# Design review of a nanobody against NAD kinase

The target is NAD kinase from Methanomassiliicoccales.

Target sequence, possibly one domain of the protein: MRFGMSVNMNIPDAPRMAKRTLELLKGHEVLLEKEMAERFKTKGHRLEDMEVDMMVTVGGDGTILRALQHNNAPIFGINAGDLGFLTVVSEEELEEGIENVLRGSYELEERIKLQTTVGDKRMMDAMNEAVLHTAHVAKIRHFQVFVDGEMAMNVRADGIVVATPTGSTCYAMSLGAPLIDPRVEALVIAPMAPFKFSARPVVVPASSRITVQVVRPKECVVVVDGQQELLMAGNETVEFKASPERARFVSFGKGFYARTREKLMGTLC

Starting nanobody, numbered sequentially rather than by an antibody scheme: QLQLVESGGGLVQAGGSMRLSCAASRNVVTFVMGWHRQAPGKQRELVAKILVTGTNYADSVKGRFTISRDNTKNTVYLQMNSLKVEDTAVYYCAARELYQDEIYWGQGTQVTVSS

The predicted pose of the binder on its target:
């Protein structure tokens, strides 16, 4: 079994946990991302160039999101920082988790990713959400949101969020959107601070094509998973739909509800 | 680049109240905003954080402190009530983009609670 490994070296415990993980993977080929490889004095690789059966991440949800933007191998997420929704083992569970992976005692959960296009430019896929918001302070904008060509929202708001079911536990939840079991084939559209409760979050089929236009265009920003930002003049149409590619996560049978019960509402990703 | 400017600190009697403000230099609607504090001889610790309306508090301040934000002013507030001598610290405004590890810090403002 061939592994890639991506580590957030800025998290205090992550380098130590990464070293322990390498020891547990002894006898298998492990490709290290360049930054980690430098610290361990070995050959480094770009995430995009890794041809691996599984990507092991050491860090938090942000580490996973960054890795998925560059490589769509199945993810085994090791938590080395703040509690996340996408990591599957803590340090205490690390040895058992690796042993289960090596013996094949795991499942792969598929998760919808969100494709975002600004004008003609396709952004990286989002695991959680894309946020379209105003570029300047104190400027509420008028957004029109269409689902398969039919107007679904016509709101004055700070912005529009489109989220996957995986993202329903993150930014969308803070906007009042429902939690969505990741097995549900859906997308969520949530307005940010809509004037006079003029719109509520809307759940739509994952097959939907969502488009958003800014009335009287002014500069806006699109942010994908808090990783990629794109400044737009505001006259572009922003399109959201389910990506043709899905993310795959190692699972040991603990379900969405057990993880949600363990985490408090409003936990910030 | 993001700049954070705190204000509102100072001297207050135990049992009193104080409100801290933090003005951000750009739109921070996708940021987790927060307050941390560092007492003499101790490590900096999280006091409160907010994303949109979702909040989280350190156990030591629950029920006494309230974090809020005003997006029209790009400003985050910390209302501190029933202040204790143990709350004496330098209070830092913090901002972190969603899913990122980098934290932008303000310069800090001293809060001193006298007995």
């Amino acid at each position: 079994m061939r592994f890639g490994m991506s580590v957030n070296m800025n998290i205090p415990d992550a380098p130590r946990m990464a070293k322990r993980t390498l020891e547990l993977l002894k006898g298998h080929e492990v490709l290290l991302e360049k930054e980690m490889a430098e610290r361990f004095k070995t050959k480094g690789h770009r995430l995009e160039d890794m041809e691996v059966d599984m990507m092991v991440t050491v860090g938090g949800d942000g580490t996973i999101l960054r890795a998925l933007q560059h490589n769509n191998a199945p993810i085994f997420g090791i938590n080395a920082g703040d509690l996340g929704f996408l990591t599957v083992v803590s340090e205490e569970e690390l040895e058992e988790g690796i042993e289960n992976v090596l013996r094949g005692s795991y499942e792969l959960e598929e998760r919808i990713k969100l494709q975002t296009t600004v004008g003609d430019k396709r952004m990286m896929d989002a695991m959680n959400e894309a946020v379209l918001h105003t570029a300047h302070v104190a400027k509420i904008r008028h957004f029109q949101v269409f689902v398969d060509g039919e107007m679904a929202m016509n709101v004055r708001a700070d912005g529009i969020v489109v989220a996957t079911p995986t993202g329903s536990t993150c930014y969308a939840m803070s906007l009042g959107a429902p939690l969505i079991d990741p097995r549900v084939e859906a997308l969520v559209i949530a307005p940010m601070a809509p004037f006079k409760f003029s719109a509520r979050p809307v759940v739509v089929p994952a097959s939907s094509r969502i488009t958003v236009q800014v009335v009287r265009p002014k500069e806006c920003v699109v942010v994908v998973d808090g990783q990629q930002e794109l400044l737009m003049a505001g006259n572009e149409t922003v399109e959201f739909k389910a990506s043709p590619e899905r993310a795959r996560f190692v699972s040991f049978g603990k379900g969405f509800y057990a993880r949600t019960r363990e985490k408090l509402m409003g936990t910030l990703c | 680049q993001l700049q954070l400017v705190e204000s509102g600190g100072g001297l207050v009697q135990a049992g009193g109240s104080m409100r801290l403000s933090c003005a951000a230099s750009r739109n921070v609607v996708t940021f987790v905003m927060g307050w941390h504090r560092q007492a003499p001889g101790k490590q900096r610790e999280l006091v409160a954080k907010i994303l949109v309306t979702g909040t989280n508090y350190a156990d030591s301040v629950k029920g006494r402190f309230t974090i809020s934000r005003d997006n029209t002013k790009n400003t985050v507030y910390l209302q501190m009530n029933s202040l204790k001598v143990e709350d004496t610290a330098v209070y830092y405004c913090a901002a972190r983009e969603l899913y990122q590890d980098e934290i932008y810090w303000g310069q800090g403002t001293q809060v001193t609670v006298s007995s």

All structures and binding effects described here come from computation, not experiment.

1. Val52Ala shortens a CDR2 side chain that rests against the target's helical residues Tyr171, Ser174 and Leu175. The result is a predicted gain, and this design replaces the starting nanobody as the reference, the best design so far. Alanine keeps the same partners, although binder Glu97 loses touch with target Gly226. Valine's extra bulk seems unnecessary, and a methyl group may fit more easily against the helix.

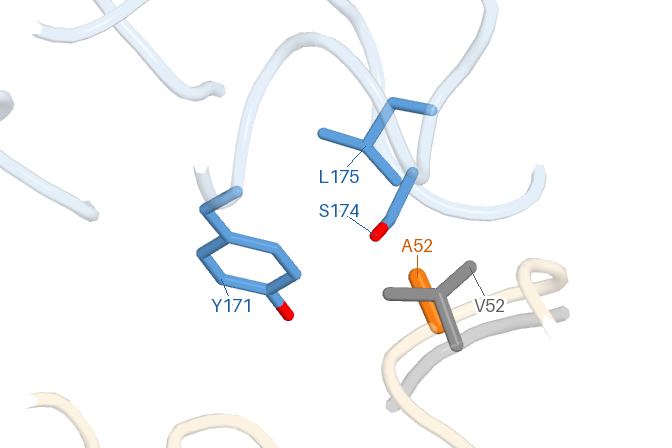
Val52Ala beside target Tyr171, Ser174 and Leu175, with the old side chain gray, the new one orange and target residues blue. Only one of the repeated predictions is pictured each time, with dashes for its possible hydrogen bonds; the discussion ignores those that don't recur across predictions.

2. Arg96Trp/Tyr99Thr alters CDR3. Arg96 hydrogen-bonds to the backbone of target Cys269, while Tyr99 lies among target Leu65, Cys170 and Asp225 and hydrogen-bonds to Asn128 and Glu129. A large predicted loss follows, and the reference stands. No reliable binding pose emerges. Threonine is probably too short to replace tyrosine, and tryptophan lacks arginine's flexible reach, but their effects cannot be separated.

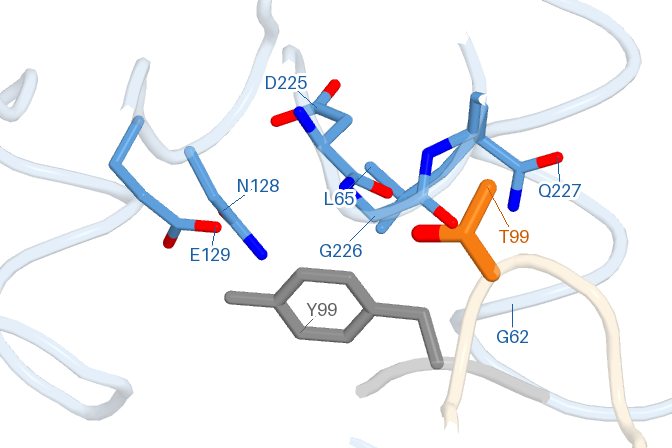
Tyr99Thr superimposed on the reference pose, near target Leu65, Asn128, Glu129 and Asp225.

3. Leu98Val trims a CDR3 residue that touches target Tyr171 and Cys269. The predicted loss is large, so leucine stays. Valine meets target Cys170 instead, and the nanobody shifts. In CDR1, Asn27 and Val29 give up their hydrogen bonds to target Thr134 and Tyr171, while Arg26 and Asn27 form new ones to target Gly226 and His133. A shorter side chain that branches near the backbone may be unable to fill leucine's space.

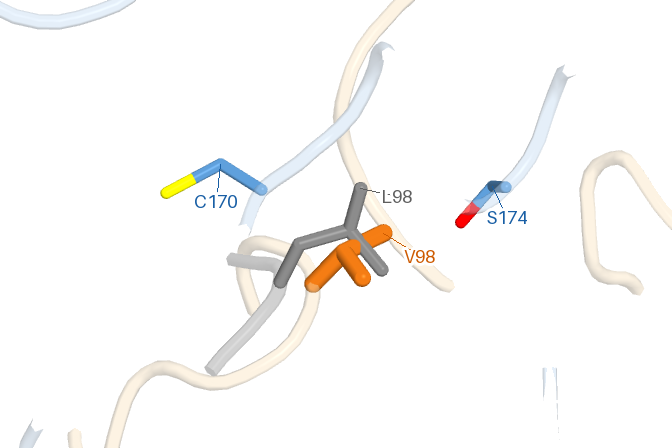
Leu98Val near target Cys170 and Ser174, with the reference binder superimposed on the new pose.

4. Lys49Leu/Glu97Thr removes charges from CDR2, where Lys49 leans on target Leu268, and CDR3, where Glu97 sits near the similarly charged target Glu229. The pair brings a large predicted loss and is dropped. Neither new residue holds a stable target contact, and the pose shifts with the same CDR1 rearrangement as in design 3. Losing the lysine contact may outweigh any relief from repulsion, though neither mutation is tested alone.

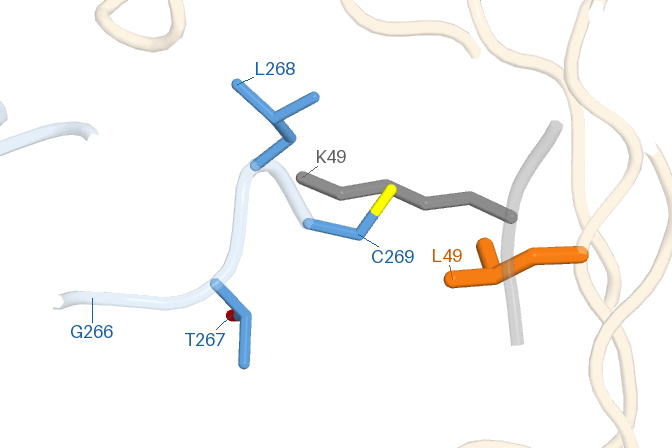
Lys49Leu beside target Gly266, Thr267, Leu268 and Cys269.

5. Leu51Ala cuts back a CDR2 side chain lying against target Tyr171 and Ser174. Leu51 is retained, because the design shows a large predicted loss. The nanobody can no longer be placed with confidence. Unlike its neighbor at position 52, this position apparently needs hydrophobic bulk to cover the target helix.

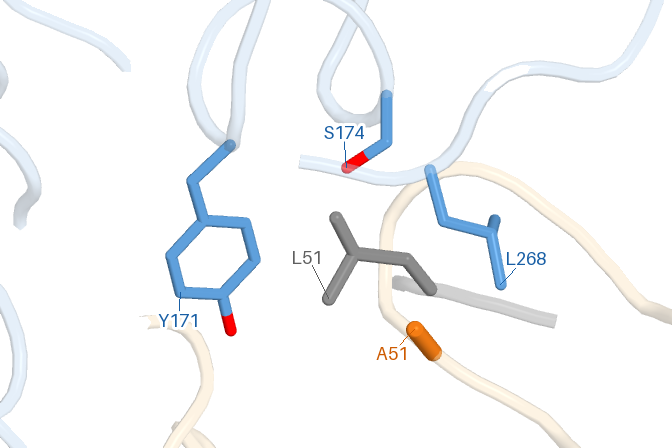
Leu51Ala with target Tyr171, Ser174 and Leu268.

6. Tyr99Met replaces the CDR3 tyrosine that hydrogen-bonds to target Asn128 and Glu129 with a flexible, nonpolar residue. This is a predicted loss, leaving the reference unchanged. The nanobody adopts a different pose, in which Met99 touches target Phe85, Met173, Lys263 and Leu264 and its backbone hydrogen-bonds to Lys263. Methionine cannot reproduce tyrosine's polar interactions, which probably help set the original orientation.

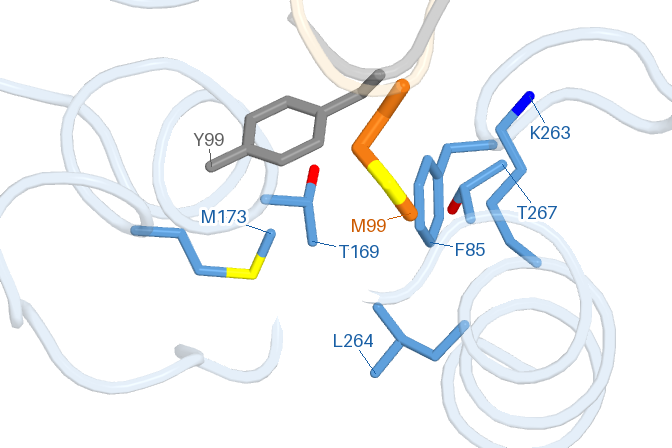
Tyr99Met among target Phe85, Met173, Lys263 and Leu264, with the reference binder superimposed on the new pose.

7. Thr55Gln lengthens a CDR2 residue that only grazes target Leu268. Predicted binding is essentially unchanged, and the mutation is not carried forward. Glutamine finds no lasting partner, suggesting that this position lies at the margin of the interface.

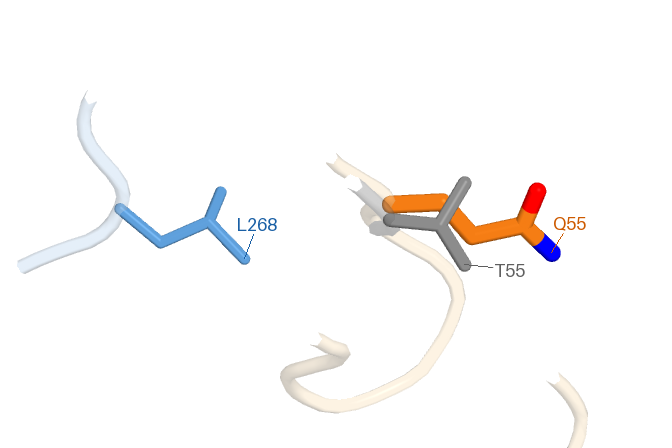
Thr55Gln and target Leu268.

8. Leu98Met puts an unbranched side chain of similar size at the CDR3 contact with target Tyr171 and Cys269. It produces a large predicted loss and is set aside. With no dependable pose, there are no new contacts to explain the result. Hydrophobicity alone appears insufficient here, and leucine's branched shape may matter.

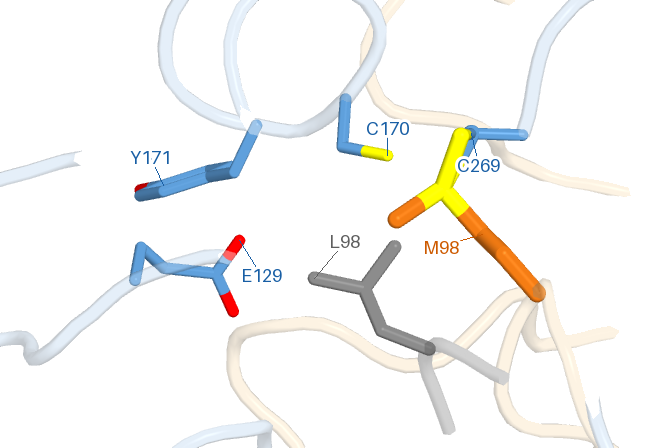
Leu98Met with target Glu129, Cys170, Tyr171 and Cys269.

9. Leu51Tyr/Ala52Trp introduces aromatic rings at adjacent CDR2 positions. Both old residues touch target Tyr171 and Ser174, and Ala52 also reaches Leu175. The outcome is a large predicted loss, and neither mutation is kept. The binding geometry becomes uncertain. Crowding against the helix is plausible and agrees with the preference for alanine over valine at position 52, but either ring could be responsible.

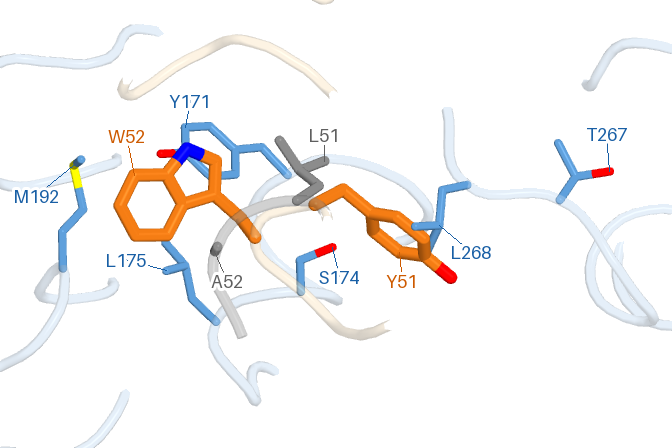
Leu51Tyr/Ala52Trp superimposed on the reference pose, near target Tyr171, Ser174, Leu175, Met192 and Leu268.

10. Leu98Tyr places an aromatic ring where the CDR3 leucine meets target Tyr171 and Cys269. Against the reference, which stays in place, this is a large predicted loss. Tyrosine keeps those partners and adds target Cys170 and Ser174, but the nanobody shifts and CDR1 rearranges as in design 3, with Val29 also leaving target Met192. The larger ring seems to win local contact at the expense of the fit elsewhere.

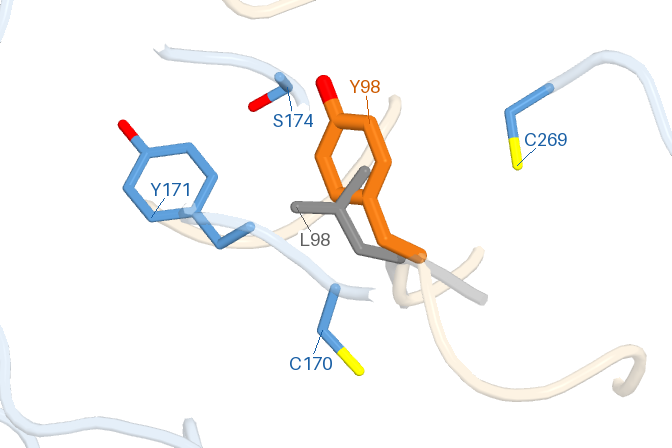
Leu98Tyr among target Cys170, Tyr171, Ser174 and Cys269, with the reference binder superimposed on the new pose.

11. Thr30Leu/Thr53Ile exchanges two threonines for hydrophobic residues. Thr30 in CDR1 touches target Val131, and Thr53 in CDR2 hydrogen-bonds to the backbone of target Ser174 through its side chain and its own backbone. A predicted gain makes this the new reference. Leu30 spreads across target Val131, His133, Tyr171 and Val223. Ile53 gives up the side-chain bond, keeps the backbone one and reaches target Leu175, while binder Ala52 loses contact with target Tyr171. Better burial of nonpolar surface is the likely benefit, though each mutation's share is unknown.

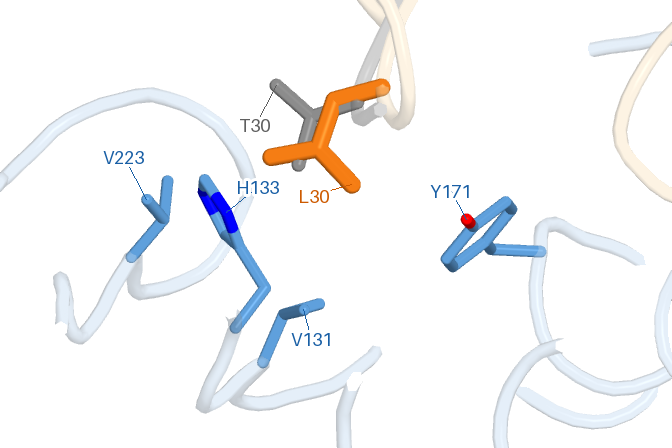
Thr30Leu with target Val131, His133, Tyr171 and Val223.

12. Val29Ile enlarges a CDR1 residue that sits against target His133 and Met192 and hydrogen-bonds through its backbone to target Tyr171. The prediction shows no appreciable change, so the reference keeps valine. Isoleucine preserves these interactions and also touches target Asp158. An extra nonpolar group beside an acidic residue probably offers little.

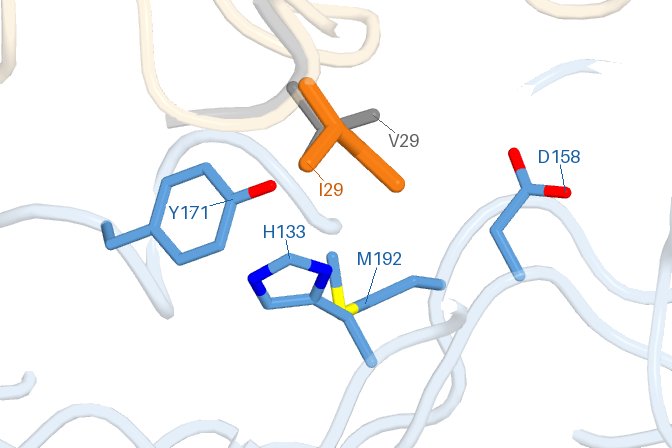
Val29Ile with target His133, Asp158, Tyr171 and Met192.

13. Gly54Ala/Glu97Arg adds a methyl group in CDR2, where glycine just brushes target Ser174 and Leu268, and reverses the CDR3 charge next to target Glu229. Together they give a predicted gain, and the design becomes the reference. Arg97 forms a salt bridge with Glu229 and hydrogen-bonds to the backbone of target Gly226. Ala54 settles against Ser174, while binder Leu30 loses target His133. Turning repulsion into attraction is a plausible explanation, but the alanine may also contribute, and no design separates them.

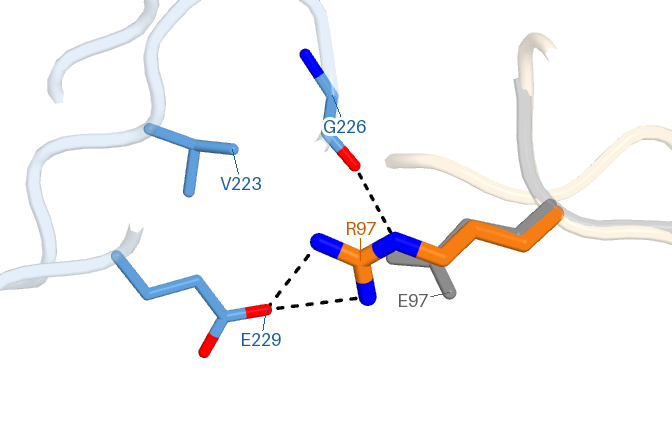
Glu97Arg with target Val223, Gly226 and Glu229.

14. Val32Met/Tyr99Gln changes a CDR1 contact with target Leu268 and the CDR3 tyrosine bonded to target Asn128 and Glu129. The design registers a predicted loss and is not adopted. Met32 still touches Leu268. Gln99 retains the hydrogen bonds and adds one from its backbone to target Gln227, but no longer reaches target Cys170. Elsewhere, binder Asn27 trades target Thr134 for His136, and binder Val29 and Ile53 lose target Met192 and Leu175, respectively. Hydrogen bonding may not compensate for the missing ring, although Met32 could also cause the disturbance.

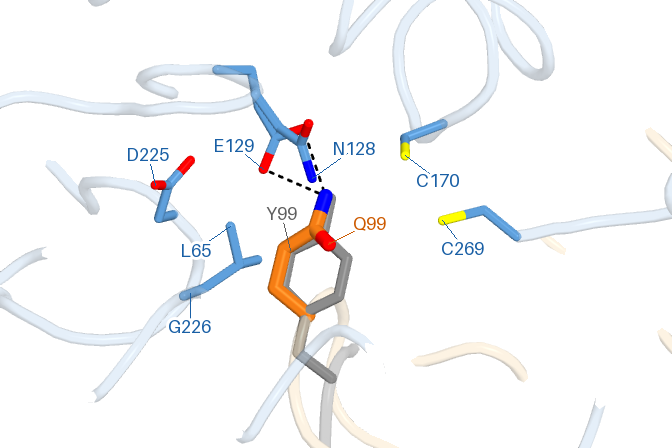
Tyr99Gln with target Leu65, Asn128, Glu129, Cys170, Asp225 and Gly226.

15. Leu98His brings a polar ring to the CDR3 position touching target Tyr171 and Cys269. A large predicted loss leaves the reference as it is. Histidine keeps these partners and hydrogen-bonds to the Cys269 backbone, but binder Arg96 and Arg97 lose their bonds to the backbones of target Cys269 and Gly226. Burying a polar ring may be costly and may unsettle its neighbors. Taken with the valine, methionine and tyrosine results, this suggests that the site needs both leucine's shape and its nonpolar character.

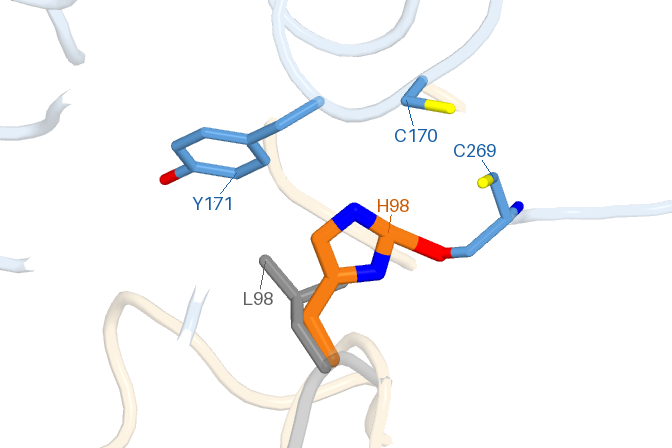
Leu98His with target Cys170, Tyr171 and Cys269.

The best design overall is design 13, which carries Thr30Leu/Val52Ala/Thr53Ile/Gly54Ala/Glu97Arg. It shows a large predicted gain over the starting nanobody, and its interface is modeled with confidence.

Final sequence: QLQLVESGGGLVQAGGSMRLSCAASRNVVLFVMGWHRQAPGKQRELVAKILAIATNYADSVKGRFTISRDNTKNTVYLQMNSLKVEDTAVYYCAARRLYQDEIYWGQGTQVTVSS

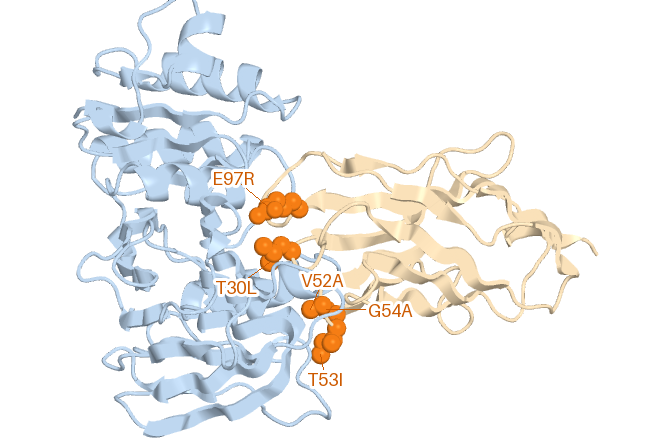
The final complex, with the target pale blue, the binder pale orange and side chains that differ from the start shown as orange spheres.

The predictions favor a binder that fits closely around the target's helical Cys170, Tyr171, Ser174 and Leu175. The clearest requirements are binder Leu51 and Leu98, both against Tyr171, and Tyr99, which combines ring packing with hydrogen bonds to target Asn128 and Glu129. Binder position 52 does best with a small side chain.

Paired mutations support hydrophobic residues at binder positions 30 and 53, facing target Val131 and Val223 in the first case and Leu175 in the second. They also support alanine at 54 together with arginine at 97, opposite target Glu229. Binder Lys49 and Arg96, which engage target Leu268 and Cys269, are worth preserving, though neither is tested alone. Isoleucine at binder position 29 and glutamine at 55 are tolerated without predicted benefit.

The binder changes that the predictions disfavor are shrinking Leu51, placing large aromatics at 51 and 52 together, removing the Tyr99 ring, and replacing Leu98 even with a similar residue. New local contacts deserve caution when they come at the cost of existing CDR1 or CDR3 hydrogen bonds.